Engineer: A tyrosine flanked by leucines stands on a helix of our target, a glycosidase from Nitritalea halalkaliphila.

The target sequence is: MNGGAFDGGQLSTEERELRAYYRKLLQLTLKEPAFSGSYASLHGFNRQHTKWYNDRVYSFVRWQGEERILVVSNFSASDSYGFELQLPEELVRTWAWKPGTYAVEELLEGVSMPALQVEDRATIRVDLAPLQSLVLRLPA

The starting design, a 92-residue helical minibinder, is: SEEARREARRLWRQFQREALKIARKFMREFQREYKKGNIRKMRRLLRDFRRKLRRLIRRVFRNNPELLREVNDMLEEFVEGMERFIDKLEAQ

Predicted starting complex, target first:
Amino acid sequence: MNGGAFDGGQLSTEERELRAYYRKLLQLTLKEPAFSGSYASLHGFNRQHTKWYNDRVYSFVRWQGEERILVVSNFSASDSYGFELQLPEELVRTWAWKPGTYAVEELLEGVSMPALQVEDRATIRVDLAPLQSLVLRLPA
Amino acid sequence: SEEARREARRLWRQFQREALKIARKFMREFQREYKKGNIRKMRRLLRDFRRKLRRLIRRVFRNNPELLREVNDMLEEFVEGMERFIDKLEAQ
């Protein structure tokens, strides 16, 4: 219901537990089974640093070599959310990205995406309809 | 191998497109019945979801038994957790 920056504590314990199960379902359907490769959740960082990001959203990255995939999903059945999704400096350094503006391809449904902006962190604007997920190929 | 990894990713993306539709429908319907407190329908929705997703898993991963087993195990773990959640609701 609430999509504001201060909405971290309005769900009951039961509702939070149910949302955790919805997150596990998303991981089942959107995250590759454990093959070789690296994984990082973006959830904690964006909960702390990204206005309008909230517990009804989940995001993560996985990568192997130069193939880098970002997944972001909205678990609300009713609300849309929009925010500047952030990738922390550690990932930018790990991938040795130079500052700049990079195109991003959405792999699941071919949604047109704005560019990724890379500085110390990287950011990309995402807009998510109810229950929408995006699977994004990040620059090599 | 790189070729085996690419094939697994192709199968996984095929699975993702169909599984997400099934999961979205389940989450919407389950949330509705959770708000109503309808335990019987919540259990039925979970059973129907499990059946649909198992069928999909077997179809998509039919020629990759290791991946089929891994995805099915993830599904069963999810279903078991949801059953315990529903049991807690019923005991209240």
């Amino acid at each position: 219901m609430n999509g504001g920056a201060f909405d971290g504590g309005q769900l009951s314990t039961e509702e939070r537990e149910l949302r955790a199960y919805y997150r596990k379902l998303l991981q089942l359907t959107l995250k590759e089974p454990a093959f070789s490769g690296s994984y990082a959740s973006l959830h904690g960082f964006n909960r702390q640093h990204t206005k309008w990001y909230n517990d009804r959203v989940y995001s993560f990255v996985r990568w192997q070599g130069e193939e880098r995939i970002l997944v972001v999903s909205n678990f609300s059945a009713s609300d849309s959310y929009g925010f500047e999704l952030q990738l922390p400096e550690e990932l930018v350094r790990t991938w040795a990205w130079k500052p700049g503006t990079y195109a991003v391809e959405e792999l699941l449904e071919g949604v047109s995406m704005p560019a990724l902006q890379v500085e110390d962190r990287a950011t990309i604007r995402v807009d998510l309809a109810p229950l929408q997920s995006l699977v994004l190929r990040l620059p090599a | 191998s790189e070729e085996a990894r690419r094939e697994a990713r192709r199968l996984w993306r095929q699975f993702q497109r169909e599984a997400l539709k099934i999961a979205r429908k389940f989450m919407r319907e389950f949330q509705r019945e959770y708000k109503k407190g309808n335990i019987r329908k919540m259990r039925r929705l979970l059973r129907d979801f499990r059946r649909k997703l198992r069928r999909l898993i077997r179809r998509v991963f039919r020629n990759n038994p290791e991946l089929l087993r891994e995805v099915n195990d993830m599904l069963e773990e999810f279903v078991e957790g949801m059953e315990r959640f529903i049991d807690k609701l019923e005991a209240q």

How do they meet?

Analyst: All structures and binding effects here are computed predictions, with no experimental measurement behind them. That tyrosine is the target's Y21. The binder's first and third helices lie against it and the neighboring L18, Y22 and L25, while the first also reaches the surrounding loops. Each change is named by its binder position and compared with the parent sequence, the best design so far.

Engineer: What does K88R do?

Analyst: It is predicted to be tolerated, with binding about the same. In the third helix, arginine keeps lysine's salt bridge to the target's E17, as suits another long, positive side chain. The binder's R17 loses contact with the target's L108. The parent sequence stays.

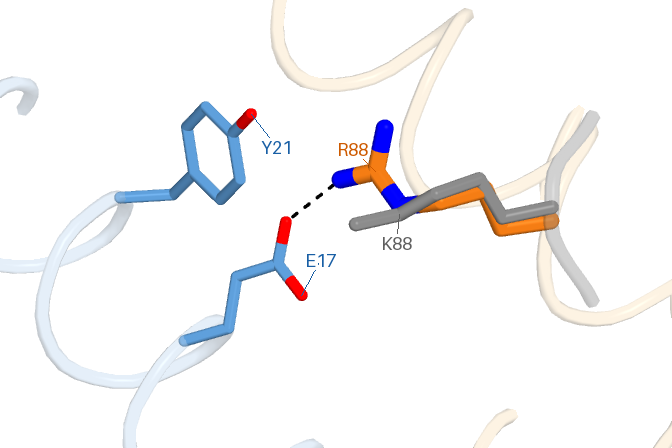
K88R near the target's E17 and Y21, with the old side chain gray, the new one orange and target residues blue. In every panel, a dashed line is a polar contact in that particular model; the text goes by what most predictions agree on, which may be fewer bonds.

Engineer: And R5N/A8L/R9K?

Analyst: This variant is predicted to bind worse. In the parent's first helix, R5 has no steady contact, A8 rests against the target's F35, and R9 pairs with its E67. The variant has no reliable pose, so its contacts are unknown and no single change can be blamed.

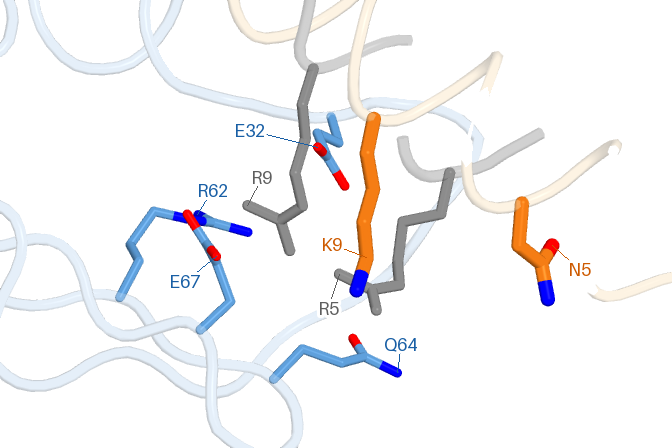
R9K and R5N near the target's E32, R62, Q64 and E67.

Engineer: What about F15N/Q31V/L67R?

Analyst: It is a poorer predicted binder, with an uncertain placement. In the parent, F15 grazes the target's T29, Q31 hydrogen-bonds to its Y22, and L67 lies against its P33. Valine cannot make that side-chain hydrogen bond, and arginine brings charge to a nonpolar contact; either could contribute.

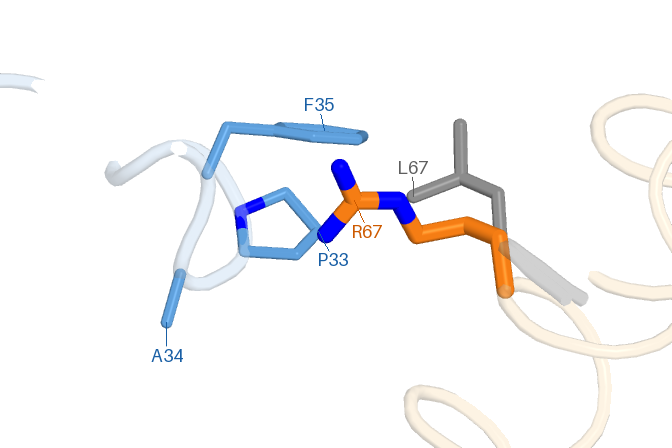
L67R, overlaid on the parent's pose, near the target's P33, A34 and F35.

Engineer: How does W12K/G81I fare?

Analyst: The modelled interface deteriorates sharply, and no dependable pose emerges. The binder's W12 covers the target's K31, E32 and P33, while the backbone of G81 hydrogen-bonds to the target's Y21. Lysine lacks tryptophan's broad face, and isoleucine may crowd that close approach, but the effects cannot be separated.

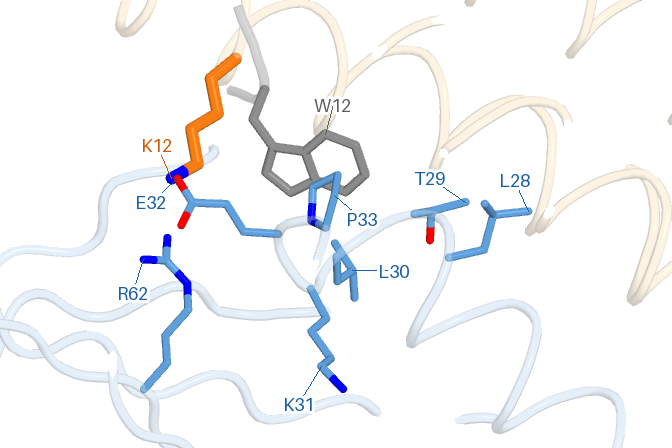
W12K, overlaid on the parent's pose, beside the target's L28 through P33 and R62.

Engineer: What happens with R9L/F26L/L75D?

Analyst: It is expected to be a much weaker binder, without a settled position. The changes remove the charge that pairs with the target's E67, shrink the side chain against its L25, and put an acid where L75 brushes its L28. Any of these might be costly.

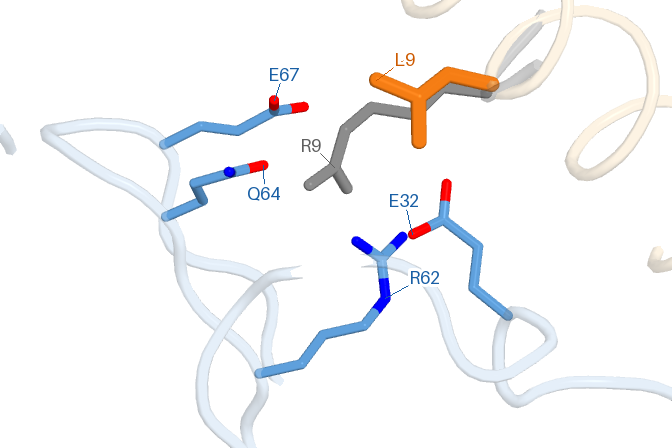
R9L, overlaid on the parent's pose, near the target's E32, R62, Q64 and E67.

Engineer: And L20V/M74Q/K88R?

Analyst: This variant is predicted to bind better and becomes the parent sequence. In the first helix, V20 keeps leucine's contact with the target's L108 but loses L30. In the third, Q74 still meets the target's L28, and R88 still pairs with E17.

Elsewhere, the binder's M27 and Q31 gain backbone hydrogen bonds with the target's Y22, Q31 also packs against it, and R28 leaves the target's L131. A closer fit around Y22 may explain the gain. K88R alone is neutral, and the other changes are not isolated.

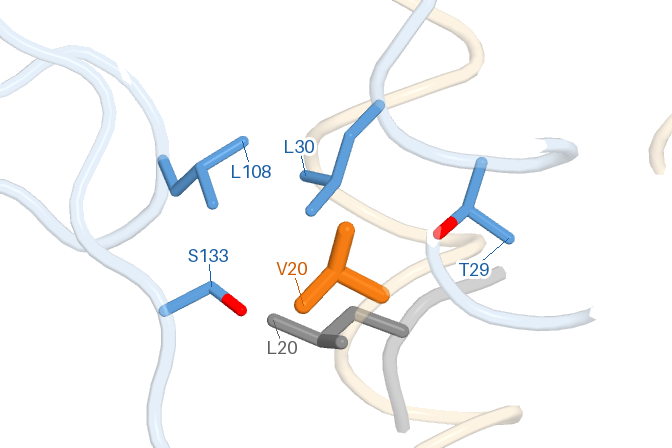
L20V near the target's T29, L30, L108 and S133.

Engineer: What does R24Y/F78G do?

Analyst: It is predicted to be very damaging, leaving the pose unresolved. The binder's R24 hydrogen-bonds to the backbone of the target's P130 and lies along L131 and Q132. Its F78 covers the target's Y21 and L25. Tyrosine probably cannot copy arginine's flexible reach, and glycine removes the ring altogether.

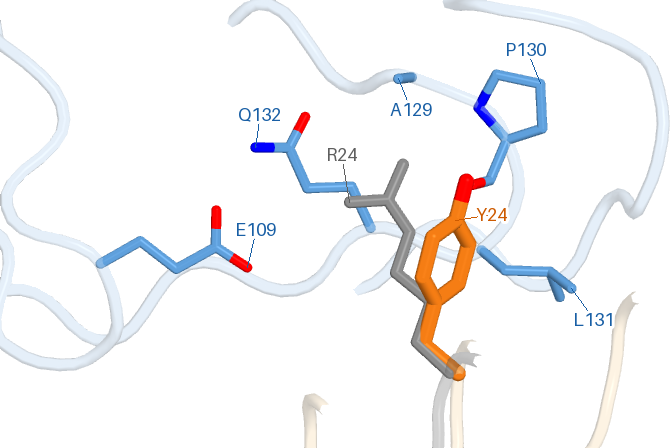
R24Y, overlaid on the parent's pose, near the target's E109 and A129 through Q132.

Engineer: What about Q31G alone?

Analyst: The variant is a far poorer predicted binder and cannot be placed reliably. Late in the first helix, Q31 both packs against the target's Y22 and hydrogen-bonds with it. Glycine has no side chain to offer and tends to loosen helices, so both effects may matter.

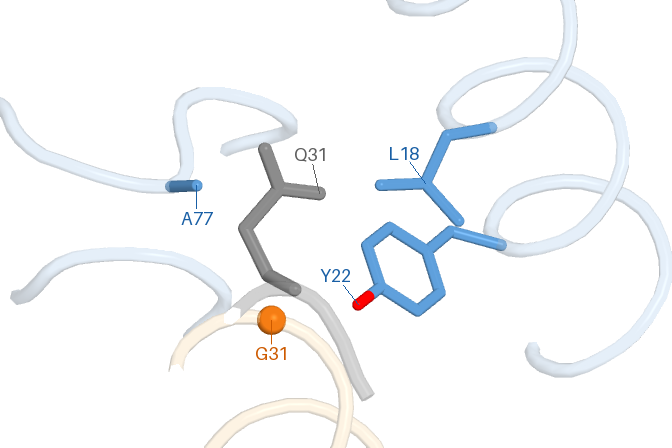
Q31G near the target's L18, Y22 and A77.

Engineer: How does K35R/L75M compare?

Analyst: The modelled interface improves greatly, making this the parent sequence. The contacts do not explain why. Position 35 has no steady target contact with either residue, and M75 only skims the target's L28, as leucine does. The binder's M27 even loses its backbone hydrogen bond with the target's Y22.

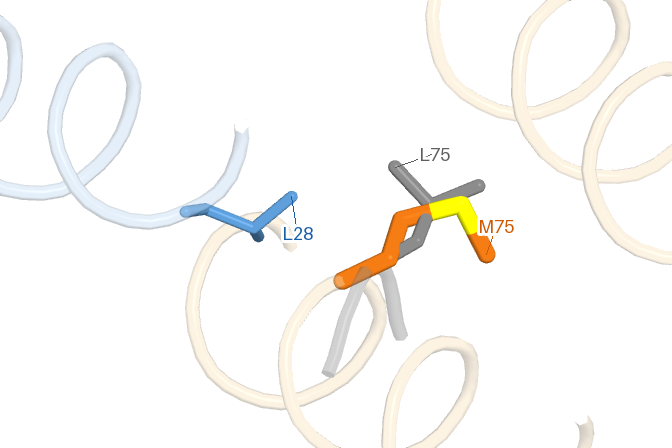
L75M beside the target's L28.

Engineer: And V20H?

Analyst: It is predicted to be advantageous and is carried into the parent sequence. Valine touches the target's L108, whereas histidine reaches both L108 and S133. A flat, partly polar ring plausibly suits a spot bordered by a leucine and a serine.

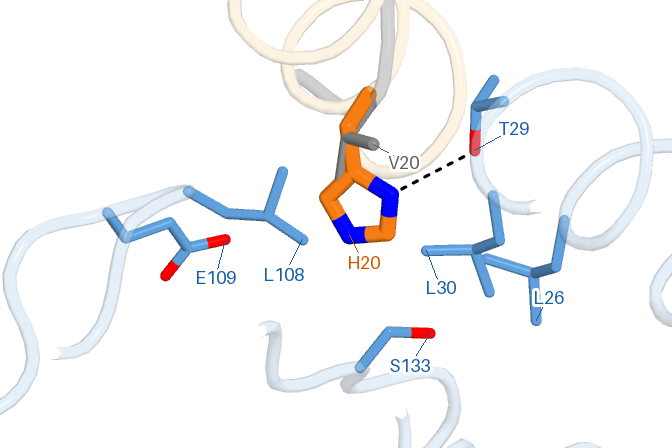
V20H near the target's L26, T29, L30, L108, E109 and S133.

Engineer: What happens with M27T?

Analyst: It is predicted to bind far worse, with no trustworthy pose. From the first helix, M27 reaches among the target's Y22, L25, L26 and L131. Short, branched and polar, threonine probably cannot fill this largely hydrophobic recess.

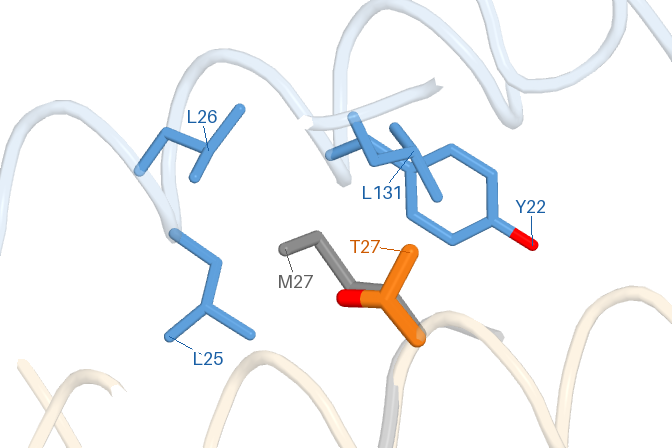
M27T, overlaid on the parent's pose, near the target's Y22, L25, L26 and L131.

Engineer: What about H20N/E77N?

Analyst: This is expected to be a much weaker binder. N20 touches the target's L30 and L108 but loses S133. In the third helix, E77 packs against the target's K24 and forms a salt bridge with it, while neutral N77 makes no lasting contact. The binder's W12 also slips off the target's T29 and L30. Relieving a like-charge approach between the binder's R9 and the target's R62 evidently does not compensate.

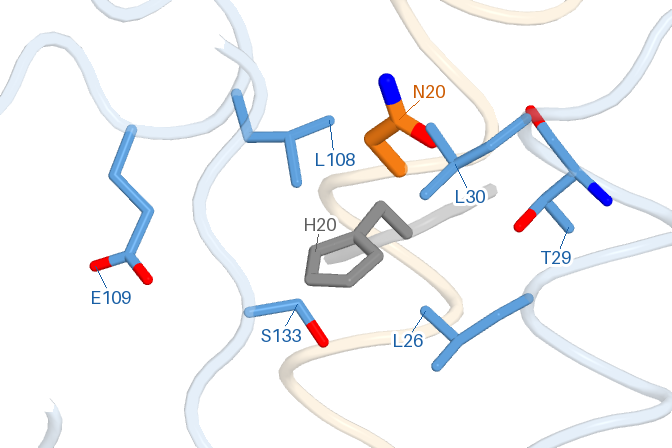
H20N near the target's L26, T29, L30, L108, E109 and S133.

Engineer: And R17S/R24W/R88M?

Analyst: The modelled interface deteriorates severely, and the placement is unclear. The parent's R17 only grazes the target's L107 and L108, but R24 hydrogen-bonds to the backbone of P130 and L131, and R88 pairs with E17. Removing these arginines also cuts positive charge near an acidic surface, though their individual shares are unknown.

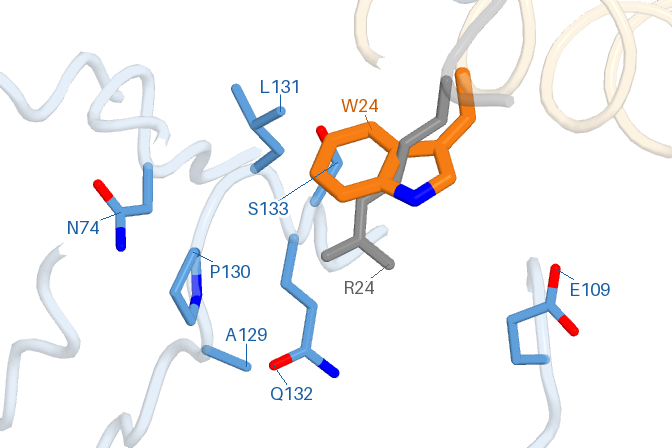
R24W near the target's N74, E109 and A129 through S133.

Engineer: How does A19E/F30Y/L67E fare?

Analyst: It is a much poorer predicted binder, lacking a reliable pose. In the parent, A19 sits just beside the target's T29, F30 meets its L18, and L67 meets its P33. Each change puts a polar or charged group on a nonpolar side chain's site, which may be the shared difficulty.

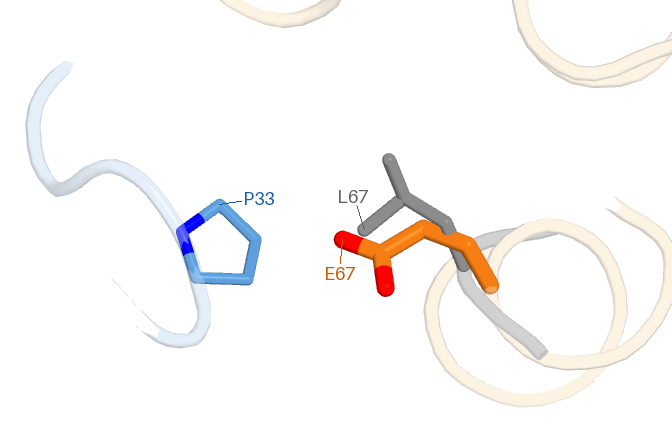
L67E, overlaid on the parent's pose, beside the target's P33.

Engineer: What does W12R do?

Analyst: It is predicted to be highly damaging, with the pose left uncertain. The parent's W12 lies across the target's T29 through P33. Arginine might seem a match for E32, but this result, consistent with the variant containing W12K, suggests that the stretch needs a broad ring more than a positive charge.

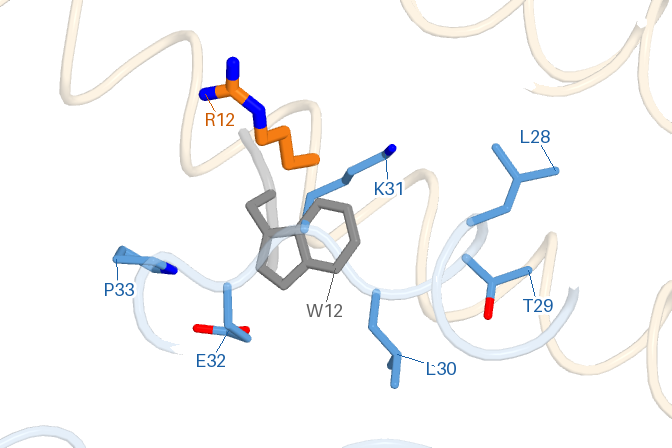
W12R beside the target's L28 through P33.

Engineer: And F85T?

Analyst: This variant is predicted to bind much worse and has no well-defined position. In the third helix, F85 spans the target's E14, E17, L18 and Y21. Threonine is probably too small to cover these successive helical turns.

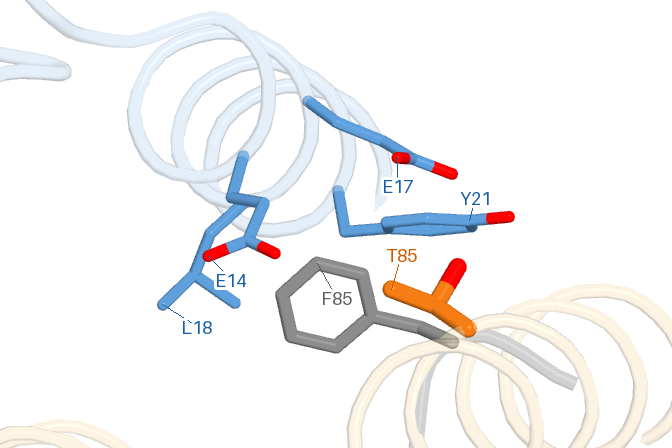
F85T, overlaid on the parent's pose, near the target's E14, E17, L18 and Y21.

Engineer: What about Q16L/H20N/M82A?

Analyst: It is expected to be a far weaker binder, with no convincing pose. Leucine cannot reproduce Q16's hydrogen bonds to the backbone of the target's T29 and L30. Asparagine replaces the ring against L108 and S133, and alanine shortens the side chain against L18 and Y21. H20N appears in both of its variants with other changes, so its own cost is unknown.

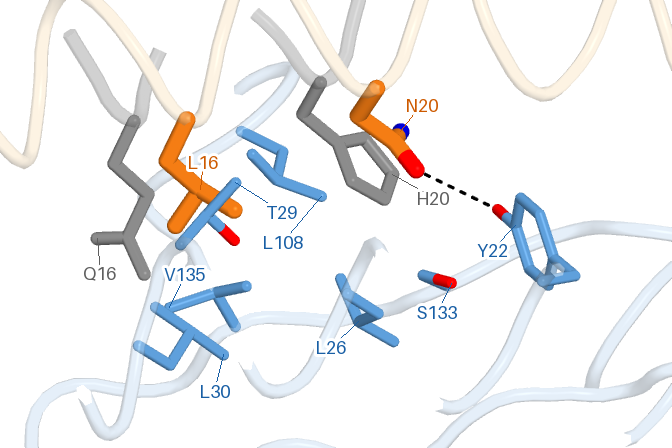
H20N and Q16L near the target's Y22, L26, T29, L30, L108, S133 and V135.

Engineer: How does Y34Q/R88L compare?

Analyst: The modelled interface deteriorates markedly, and the binder cannot be positioned with confidence. Its Y34 rests on the target's E15 and L18, and its R88 pairs with E17. Losing the ring, the charge or both could loosen this end of the interface.

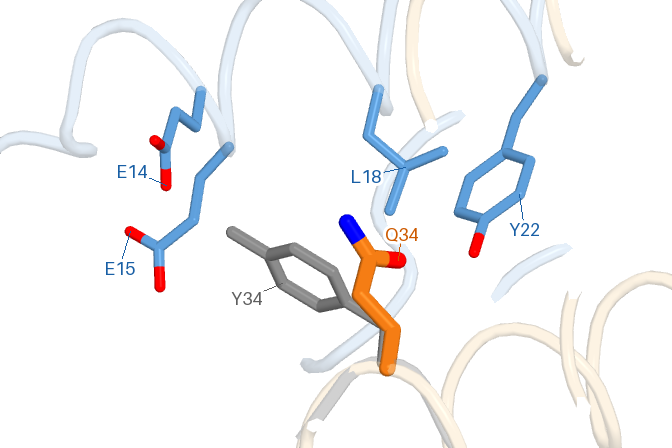
Y34Q, overlaid on the parent's pose, near the target's E14, E15, L18 and Y22.

Engineer: And R9H?

Analyst: It is predicted to bind far worse, without a dependable pose. Although close to the target's positive R62, the parent's R9 forms salt bridges with E32 and E67, hydrogen-bonds to Q64 and touches F35. Shorter and mostly neutral, histidine probably cannot sustain that network.

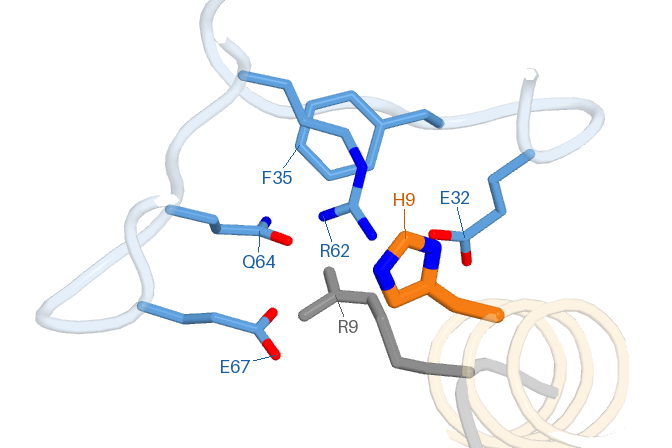
R9H, overlaid on the parent's pose, near the target's E32, F35, R62, Q64 and E67.

Engineer: Which design comes out best overall?

Analyst: The one carrying L20H/K35R/M74Q/L75M/K88R relative to the start. It is predicted to bind far better than the starting design, with a confidently modelled interface.

Its sequence is: SEEARREARRLWRQFQREAHKIARKFMREFQREYRKGNIRKMRRLLRDFRRKLRRLIRRVFRNNPELLREVNDQMEEFVEGMERFIDRLEAQ

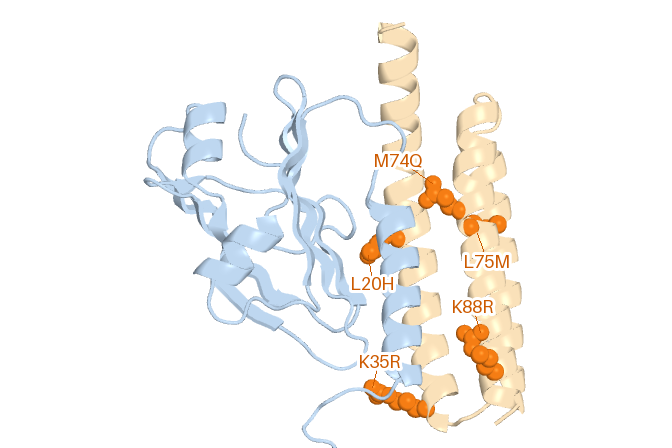
The final complex, with the target pale blue, the binder pale orange and side chains that differ from the start as orange spheres.

Engineer: What does this target want from a binder?

Analyst: The predictions favor large nonpolar side chains against its helix and adjoining loop, with polar partners around them. Single changes give the clearest evidence. On the binder, they support tryptophan at 12, methionine at 27, phenylalanine at 85, glutamine at 31 facing the target's Y22, arginine at 9 between its E32 and E67, and histidine over valine at 20. Lysine and arginine serve about equally at 88.

Combined changes give less certain support for keeping the binder's Q16 and R24 for backbone hydrogen bonds, E77 opposite the target's K24, and F78 and M82 over its Y21. R35 and M75 are favored together, for no clear reason. The predictions argue against shrinking the main packing residues, putting charge at 12 or possibly 67, and stripping the binder's salt-bridging side chains of their charge.